Redesigning a Three-Helix Minibinder Against a HEPN Domain-Containing Protein

The target is a HEPN domain-containing protein from Actinomycetes, and the sequence used here may be only one domain of it. Every structure and every outcome below is computed, not measured, so each statement about binding is a prediction drawn from models.

Target sequence: MRWTRGEADIERMLSSKELQRVQGDATDGAGWLEKAKVVLSSAQELVESDPNSAYTLAYDAARFACVGLLAQQGLRATTVGGHYAVQQAVVRQFGAVFEPFGVMRRRRNELEYPIFPDESVEREEAEQALTGAALIIEAAHKMIDHLGLF

Starting design, a minibinder of 74 residues: EEEEEEEEEIEEEIEQKMDSLRFMLELYKEAKGKDPLKRNFLKNMMKGVAKELKEMSSSEEVKELIKEVEKEIQ

Predicted complex (target, then binder):
């Protein structure tokens, strides 16, 4: 069944080639959610010793869950759309529970391209990212079985 | 013409925020007694969405949902 909320935003992103349609094995949303869980587990192991890396992995886990929802719909972000297209597609369709992905995306960009080499994440900030990523994965699990091709 | 499109977009945003708030409230209730970090995270998000809804709508449906949320997150 086609998801209707945010439909106009998805159609615009397809027209602008920020998203593309995919078929077959590329529509395995469940596989992406399993990958998200594995990556989140790795992030948890690092939170005390390396909060910067834990943050980045929490972001990756959240991203994979969002990618999984889109994959279940037969959608994938292109290099033109990047991670921003993923953010827009899931927030516009599935709502505020996915807003933490956008927060993490912006913060991760600061950590990857820092102005100063001592740019860092405190343990508490990394723990908040882990909580947000876990919530996004849980939300994705509850939604994914209701999604069909866009 | 532009005024009508803007009203439609605002109402769609209200409906999405209502759906989001209902969904998060269910997650919040499911986590009761299990995961205080998740509950606190959800509480803060729900407070934000409820505040936005109050500013956007005075409908009875919105008021009823916000009242339920506020009761649950006390």
């Amino acid at each position: 069944m086609r998801w209707t909320r945010g439909e106009a935003d998805i159609e615009r992103m397809l027209s602008s080639k920020e998203l593309q349609r995919v078929q077959g094995d590329a529509t395995d949303g469940a596989g992406w959610l399993e990958k998200a869980k594995v990556v989140l587990s790795s992030a948890q192991e690092l939170v005390e010793s390396d909060p910067n890396s834990a943050y980045t992995l929490a972001y990756d886990a959240a991203r994979f869950a969002c990618v999984g929802l889109l994959a279940q719909q037969g959608l994938r972000a292109t290099t033109v759309g990047g991670h921003y297209a993923v953010q827009q597609a899931v927030v516009r369709q599935f709502g505020a529970v996915f807003e933490p992905f956008g927060v993490m995306r912006r913060r991760r960009n600061e950590l990857e391209y820092p102005i100063f080499p001592d740019e860092s994440v405190e343990r508490e900030e990394a723990e908040q990212a882990l909580t947000g990523a876990a919530l996004i994965i849980e939300a994705a699990h509850k939604m994914i079985d209701h999604l069909g091709l866009f | 013409e532009e005024e009508e499109e803007e009203e439609e977009e605002i109402e769609e945003e209200i409906e999405q925020k209502m759906d989001s708030l209902r969904f998060m409230l269910e997650l919040y209730k499911e986590a009761k007694g299990k995961d205080p970090l998740k509950r606190n995270f959800l509480k803060n998000m729900m407070k934000g969405v409820a505040k936005e809804l109050k500013e956007m709508s005075s409908s009875e449906e919105v008021k009823e949902l916000i009242k339920e949320v506020e009761k649950e997150i006390q």

The starting design is a bundle of three helices, and it meets the target with the first two. On helix 1, the binder's Q16, D19 and S20 sit near the target's R5 and the stretch from V91 to A96. D19 forms a salt bridge with R5, while the side chains of Q16 and S20 hydrogen-bond to the target's backbone. Further along, F23 and M24 lie against V97, with F23 also reaching A139, K142 and M143. L27 rests on K142, and E30 pairs with K142 although the acidic E138 is close by. On helix 2, K38 pairs with the target's E138, F41 covers P100, Q128, T131, G132 and L135, L42 touches L135, and M45 touches P100. Helix 3 makes no contact.

1. The first design carries Q16N/S20W/K38R. It is a far poorer predicted binder than the starting design, which remains the running best. In the starting design Q16 lies against the target's R5 and hydrogen-bonds to the backbone of V91 and R92, S20 sits on A96, and K38 pairs with E138. The model finds no trustworthy placement for the mutated design, so its new contacts cannot be read. One plausible inference is that tryptophan is too bulky for the place of a small serine, but the three mutations are not separated.

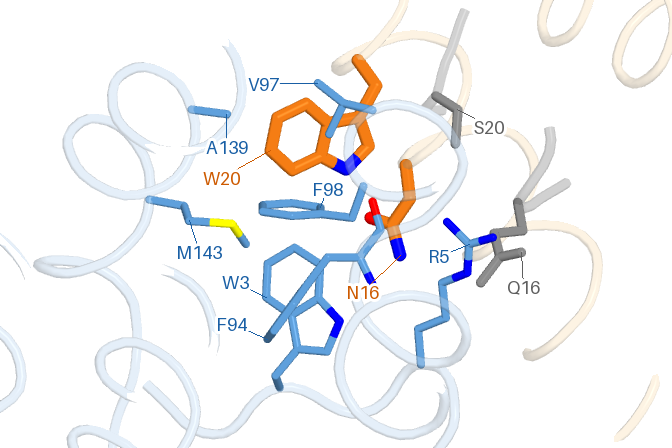
The binder's Q16N and S20W mutations, with the old side chains in gray, the new ones in orange, and the target's W3, R5, F94, V97, F98, A139 and M143 in blue. Only one of the repeated predictions is pictured each time, with dashes for its possible hydrogen bonds; the text goes by what most predictions agree on, which may be fewer bonds.

2. The next design changes one residue, Q16Y, on helix 1. It is a better predicted binder and becomes the running best. Q16 touched the target's R5 and hydrogen-bonded to the backbone of V91 and R92. Y16 keeps the hydrogen bond to V91 and lies against R5, V91, R92 and G95. The likely reason is size: the larger aromatic side chain covers more of this surface while its hydroxyl keeps some polar character.

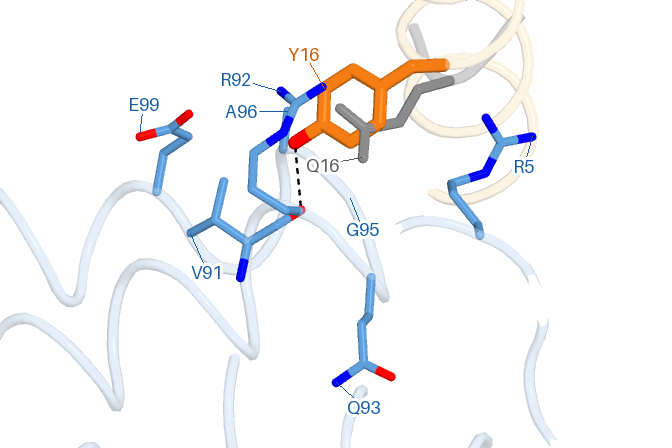
The binder's Q16Y mutation beside the target's R5, V91, R92, Q93, G95, A96 and E99.

3. With Y16 in place, the mutations E13K/L37R/L42V are tried together. The result is about as good a predicted binder as the running best, which stays unchanged. E13, on helix 1, had a salt bridge with the target's R92, and K13 has no steady contact. On helix 2, L37 only grazed T131, whereas R37 pairs with E124 and lies along E127. V42 still rests on L135. The new salt bridge and the lost one may offset each other, though the combined test cannot show this.

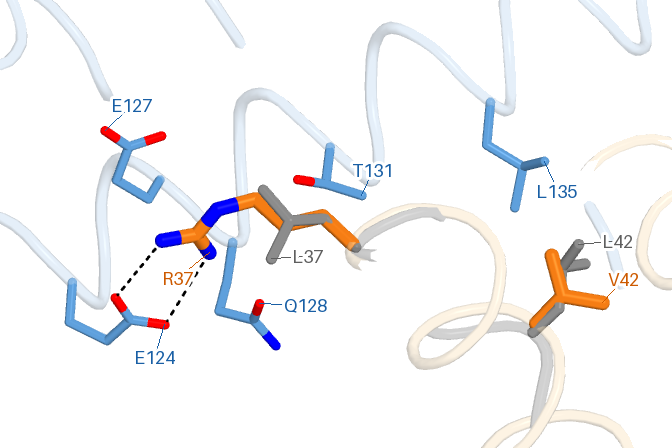
The binder's L37R and L42V mutations beside the target's E124, E127, Q128, T131 and L135.

4. F23L is tested alone, in the middle of helix 1. This is a poorer predicted binder, and the running best stands. F23 lies firmly against the target's V97, A139, K142 and M143. L23 only grazes the first three and no longer reaches M143. Nearby, M24 gains contact with A96 and E26 gains a salt bridge with K142, yet these do not rescue the design. Leucine is smaller than phenylalanine, so it probably fills this nonpolar patch less well.

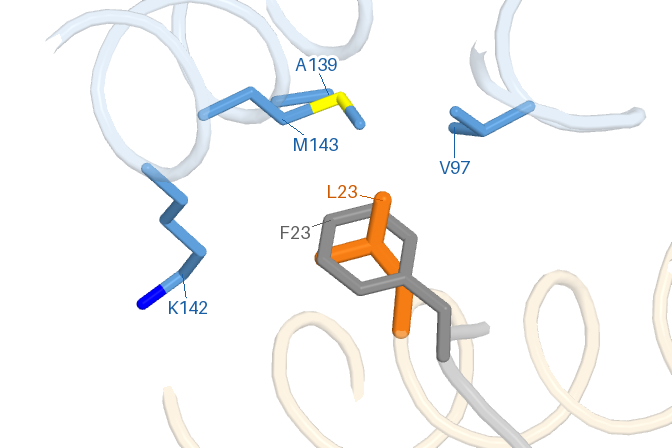
The binder's F23L mutation beside the target's V97, A139, K142 and M143.

5. The neighboring position is changed by M24E, again alone. It gives a far poorer predicted binder and is not carried forward. M24 rests on the target's V97, while E24 merely grazes A96 and V97. Y16 also loses its contact with R5, and S20 loses its contact with A96. The inference is simple: a charged side chain is poorly suited to a nonpolar valine and alanine.

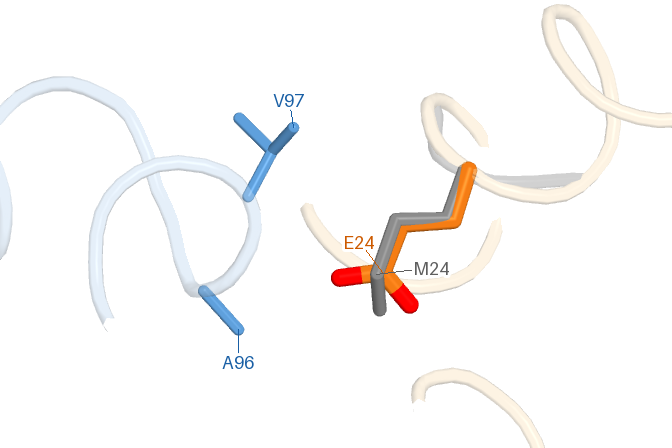
The binder's M24E mutation beside the target's A96 and V97.

6. Three helix 1 positions change in E15F/D19G/L27F. Together they make a far poorer predicted binder, so the running best is kept. E15 had only a light touch on the target's R5, and F15 has no steady contact. D19 held R5 through a salt bridge, and G19, with no side chain to offer, loses it. F27 actually touches more than L27 did, adding L135 and A139 to E138 and K142. Losing the acid opposite R5 is a reasonable suspect, but the mutations were not tested apart.

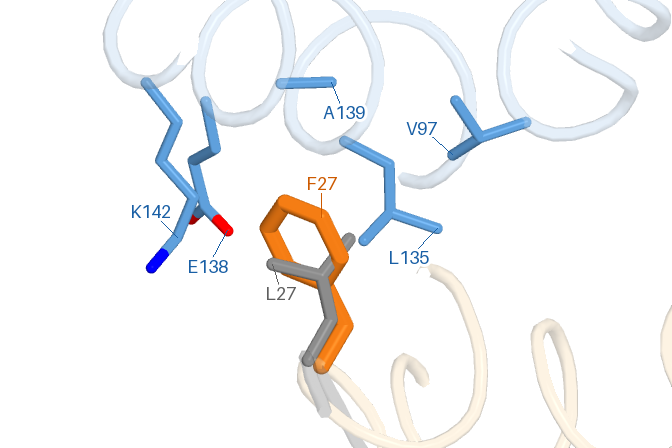
The binder's L27F mutation beside the target's V97, L135, E138, A139 and K142.

7. The design Y16F/F23L/F41V alters three aromatic residues. It is a poorer predicted binder than the running best, which does not change. F16 still lies against the target's R5 and G95 and now meets Q93 and F94, but without a hydroxyl it cannot keep the hydrogen bond to the backbone of V91. L23 retains only K142. V41, on helix 2, keeps T131 and L135 but gives up P100, Q128 and G132. Since F23L alone was already unfavorable, it may explain much of the result; the shares of the other two remain unknown.

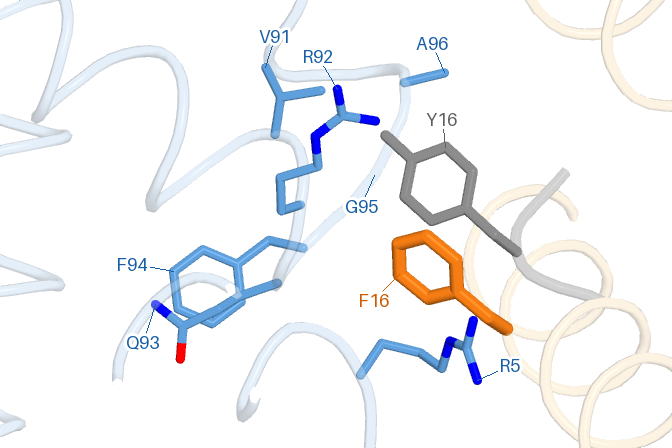
The binder's Y16F mutation beside the target's R5, V91, R92, Q93, F94, G95 and A96.

8. E13D is a single mutation near the start of helix 1. The predicted binding is about the same, and the running best is retained. E13 forms a salt bridge with the target's R92, whereas D13 makes no steady contact. Aspartate has the same charge but is shorter, which probably explains the lost pairing. The unchanged outcome suggests that this salt bridge contributes little to the prediction.

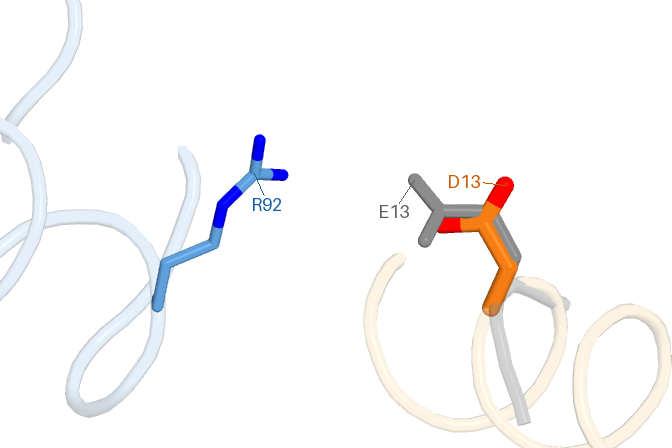
The binder's E13D mutation beside the target's R92.

9. D19E/S20N/K63E combines two contact positions with one on helix 3. This is a far poorer predicted binder, and none of the three mutations is kept. E19 still pairs with the target's R5 but no longer lies snugly against it. N20 stays near G95 and A96 but loses the hydrogen bond that S20 made to the backbone of A96. Position 63 has no target contact before or after. Elsewhere, Y16 loses V91 and M24 loses V97, while M45 gains V97. These shifts agree with a weaker predicted interface, but they do not fully explain so large a drop.

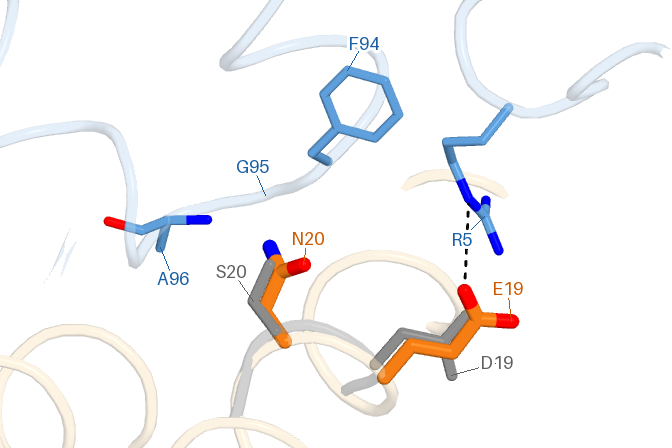
The binder's D19E and S20N mutations beside the target's R5, F94, G95 and A96.

10. On helix 2, V49I is tested alone. It is an equally good predicted binder, within the usual uncertainty, and the running best stays. Both V49 and I49 only graze the target's A96. M24 picks up contact with A96 and M45 with V97, without a visible benefit. Valine and isoleucine are both nonpolar and similar in shape, so a small effect at this edge position is unsurprising.

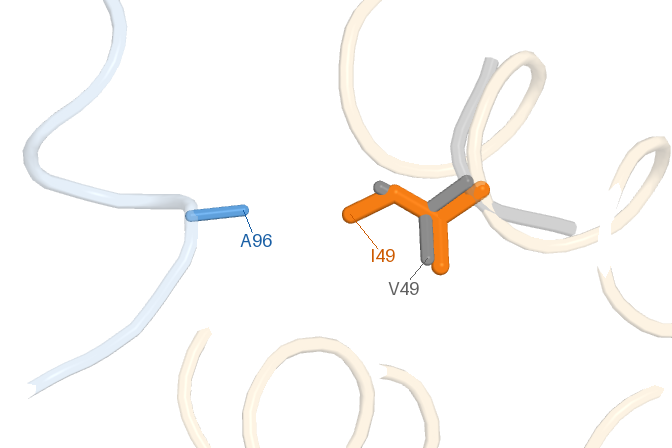
The binder's V49I mutation beside the target's A96.

11. E13M/E15R/E30D changes three acidic residues on helix 1. The design is a poorer predicted binder, and the running best is untouched. M13 loses the salt bridge with the target's R92, and R15 loses the light touch that E15 had on R5. D30 behaves much as E30 did, pairing with K142 while sitting near the acidic E138. F41 also loses Q128. Placing a positive R15 near the positive R5 may be unfavorable, but the contacts do not settle which mutation matters.

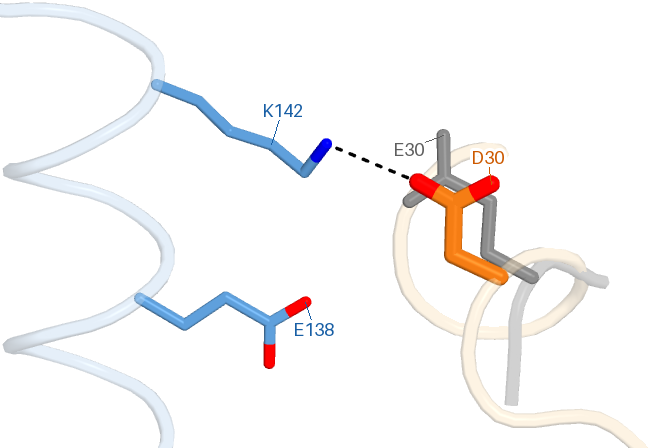
The binder's E30D mutation beside the target's E138 and K142.

12. The combination D19E/F41M/L42F spans both contacting helices. It is a far poorer predicted binder and is set aside. In the running best, D19 pairs with the target's R5, F41 covers P100, Q128, T131, G132 and L135, and L42 rests on L135. The model no longer places the mutated design reliably, so what E19, M41 and F42 do is unknown. Phenylalanine may be too large at position 42, but that is only a possibility while three mutations are combined.

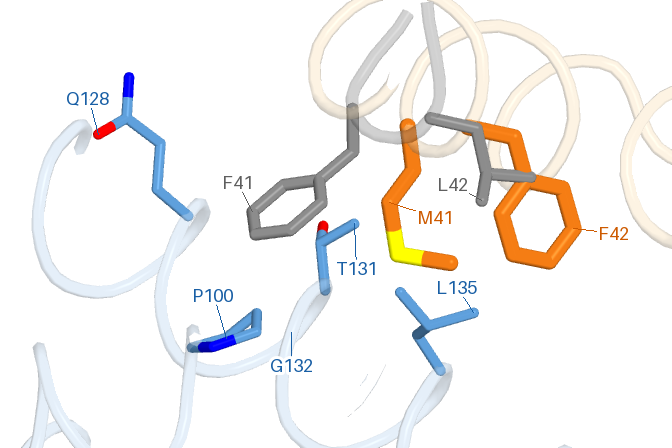
The binder's F41M and L42F mutations beside the target's P100, Q128, T131, G132 and L135.

13. E1H/S20D/L37A changes the binder's first residue, a contact on helix 1 and an edge position on helix 2. It is a better predicted binder, and all three mutations enter the running best. D20 keeps what S20 had, namely contact with the target's G95 and A96 and a hydrogen bond to the backbone of A96, and adds a salt bridge with R5. H1 touches nothing, as E1 did, and A37 grazes T131 just as L37 did. Some contacts disappear: E13 releases R92, and Y16 releases V91. The new negative charge facing R5 is the likeliest source of the gain, though S20D was not tested alone.

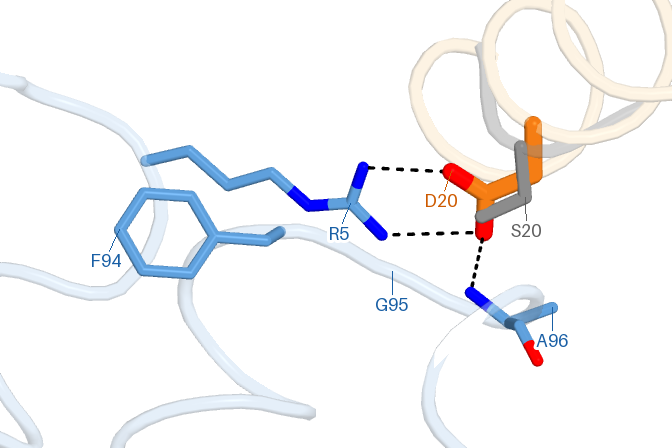
The binder's S20D mutation beside the target's R5, F94, G95 and A96.

14. From this new running best, P36A/F41M/E61D is tried. It is about as good a predicted binder, so the running best does not move. Positions 36 and 61 have no steady contact with the target in either version. M41 keeps T131 and G132 but loses P100, Q128 and L135. Methionine is still long and nonpolar, which may be why the smaller contact is tolerated here.

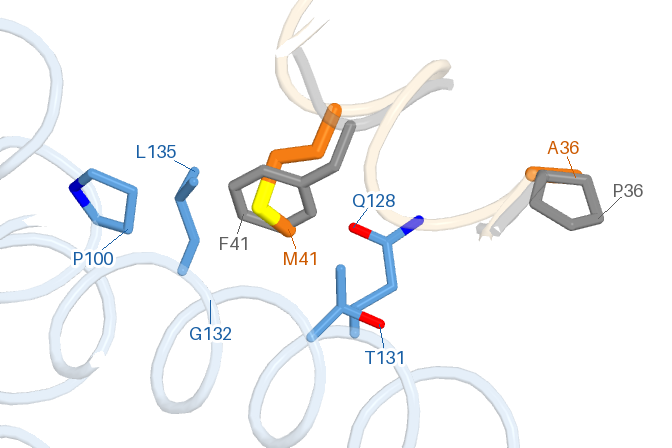
The binder's P36A and F41M mutations beside the target's P100, Q128, T131, G132 and L135.

15. L27Q/E30R/L42A alters two positions on helix 1 and one on helix 2. The outcome is a far poorer predicted binder, leaving the running best in place. L27 rests on the target's E138 and K142, while Q27 only grazes its surroundings. E30 pairs with K142, but R30 puts a positive charge beside that lysine. A42 has little left to touch L135 with. Charge repulsion at K142 is a probable contributor, though the mutations cannot be ranked.

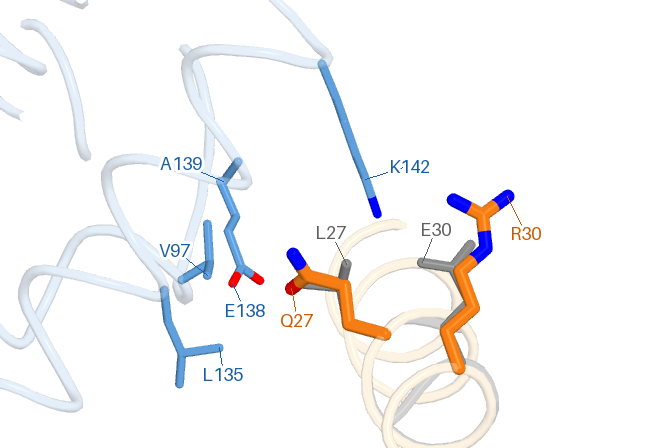
The binder's L27Q and E30R mutations beside the target's V97, L135, E138, A139 and K142.

16. I14V is a single change on helix 1. Its predicted binding is about the same, and the running best remains. Neither I14 nor V14 has a steady contact with the target. Swapping one nonpolar residue for a slightly smaller one away from the interface would be expected to matter little.

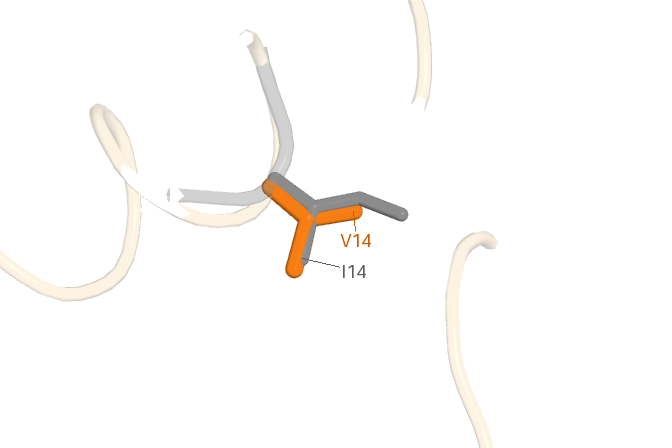
The binder's I14V mutation, with no target residue close enough to be drawn.

17. N40K changes a residue on helix 2. It too is about equal as a predicted binder, and it is not adopted. N40 makes no steady contact with the target, and K40 makes none either. The added positive charge finds no acidic partner, which fits the lack of change.

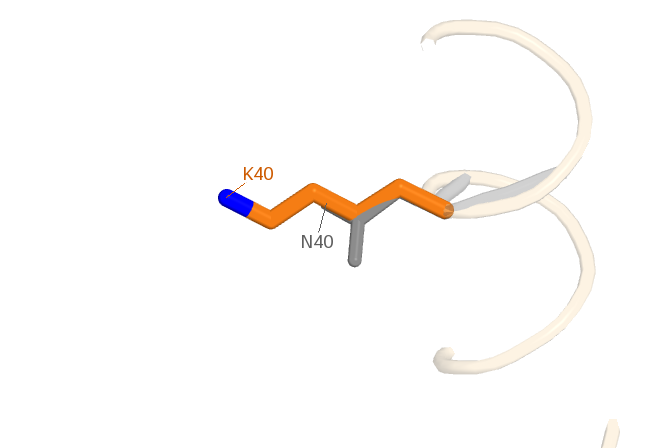
The binder's N40K mutation, with no target residue close enough to be drawn.

The best design overall is therefore the thirteenth, which carries Q16Y/E1H/S20D/L37A relative to the start and is a better predicted binder than the starting design.

Final design: HEEEEEEEEIEEEIEYKMDDLRFMLELYKEAKGKDPAKRNFLKNMMKGVAKELKEMSSSEEVKELIKEVEKEIQ

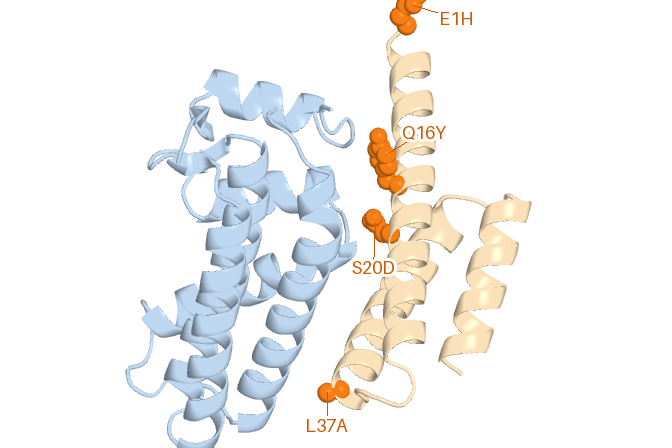
The whole final complex, with the target in pale blue, the binder in pale orange, and the side chains that differ from the start shown as orange spheres.

What this target wants, according to the predictions, is a nonpolar center with well-placed charges around it. At the center, the binder's position 23 favors phenylalanine against the target's V97, A139, K142 and M143; leucine alone is poorer. Position 24 favors methionine against V97, and a charged glutamate there is strongly disfavored.

Around the target's R5, the predictions favor an aromatic residue at position 16, where tyrosine improves on glutamine, and acids at positions 19 and 20. Every design that changes D19 fares far worse, even when glutamate keeps the charge, but always alongside other mutations. The benefit of D20 is likewise likely, not isolated. Tryptophan and asparagine at position 20 appear only in poor combinations.

At the other end, E30 suits the target's K142 and K38 suits E138. Reversing the charge at position 30 is best avoided, although that advice also rests on a combined test. Leucine at position 27 is a sound choice; phenylalanine and glutamine there were tried only in designs that fared far worse. On helix 2, position 41 needs a sizable nonpolar side chain: phenylalanine touches most, and methionine can be tolerated. Position 42 accepts leucine or valine, with alanine and phenylalanine both doubtful.

Some positions offer little to gain. The salt bridge from E13 to R92 appears dispensable, and the changes tried at 14, 40 and 49 leave the prediction about where it was. The predictions favor spending mutations where a side chain meets the target, matching charge to charge and nonpolar to nonpolar, and testing them singly whenever the cause matters.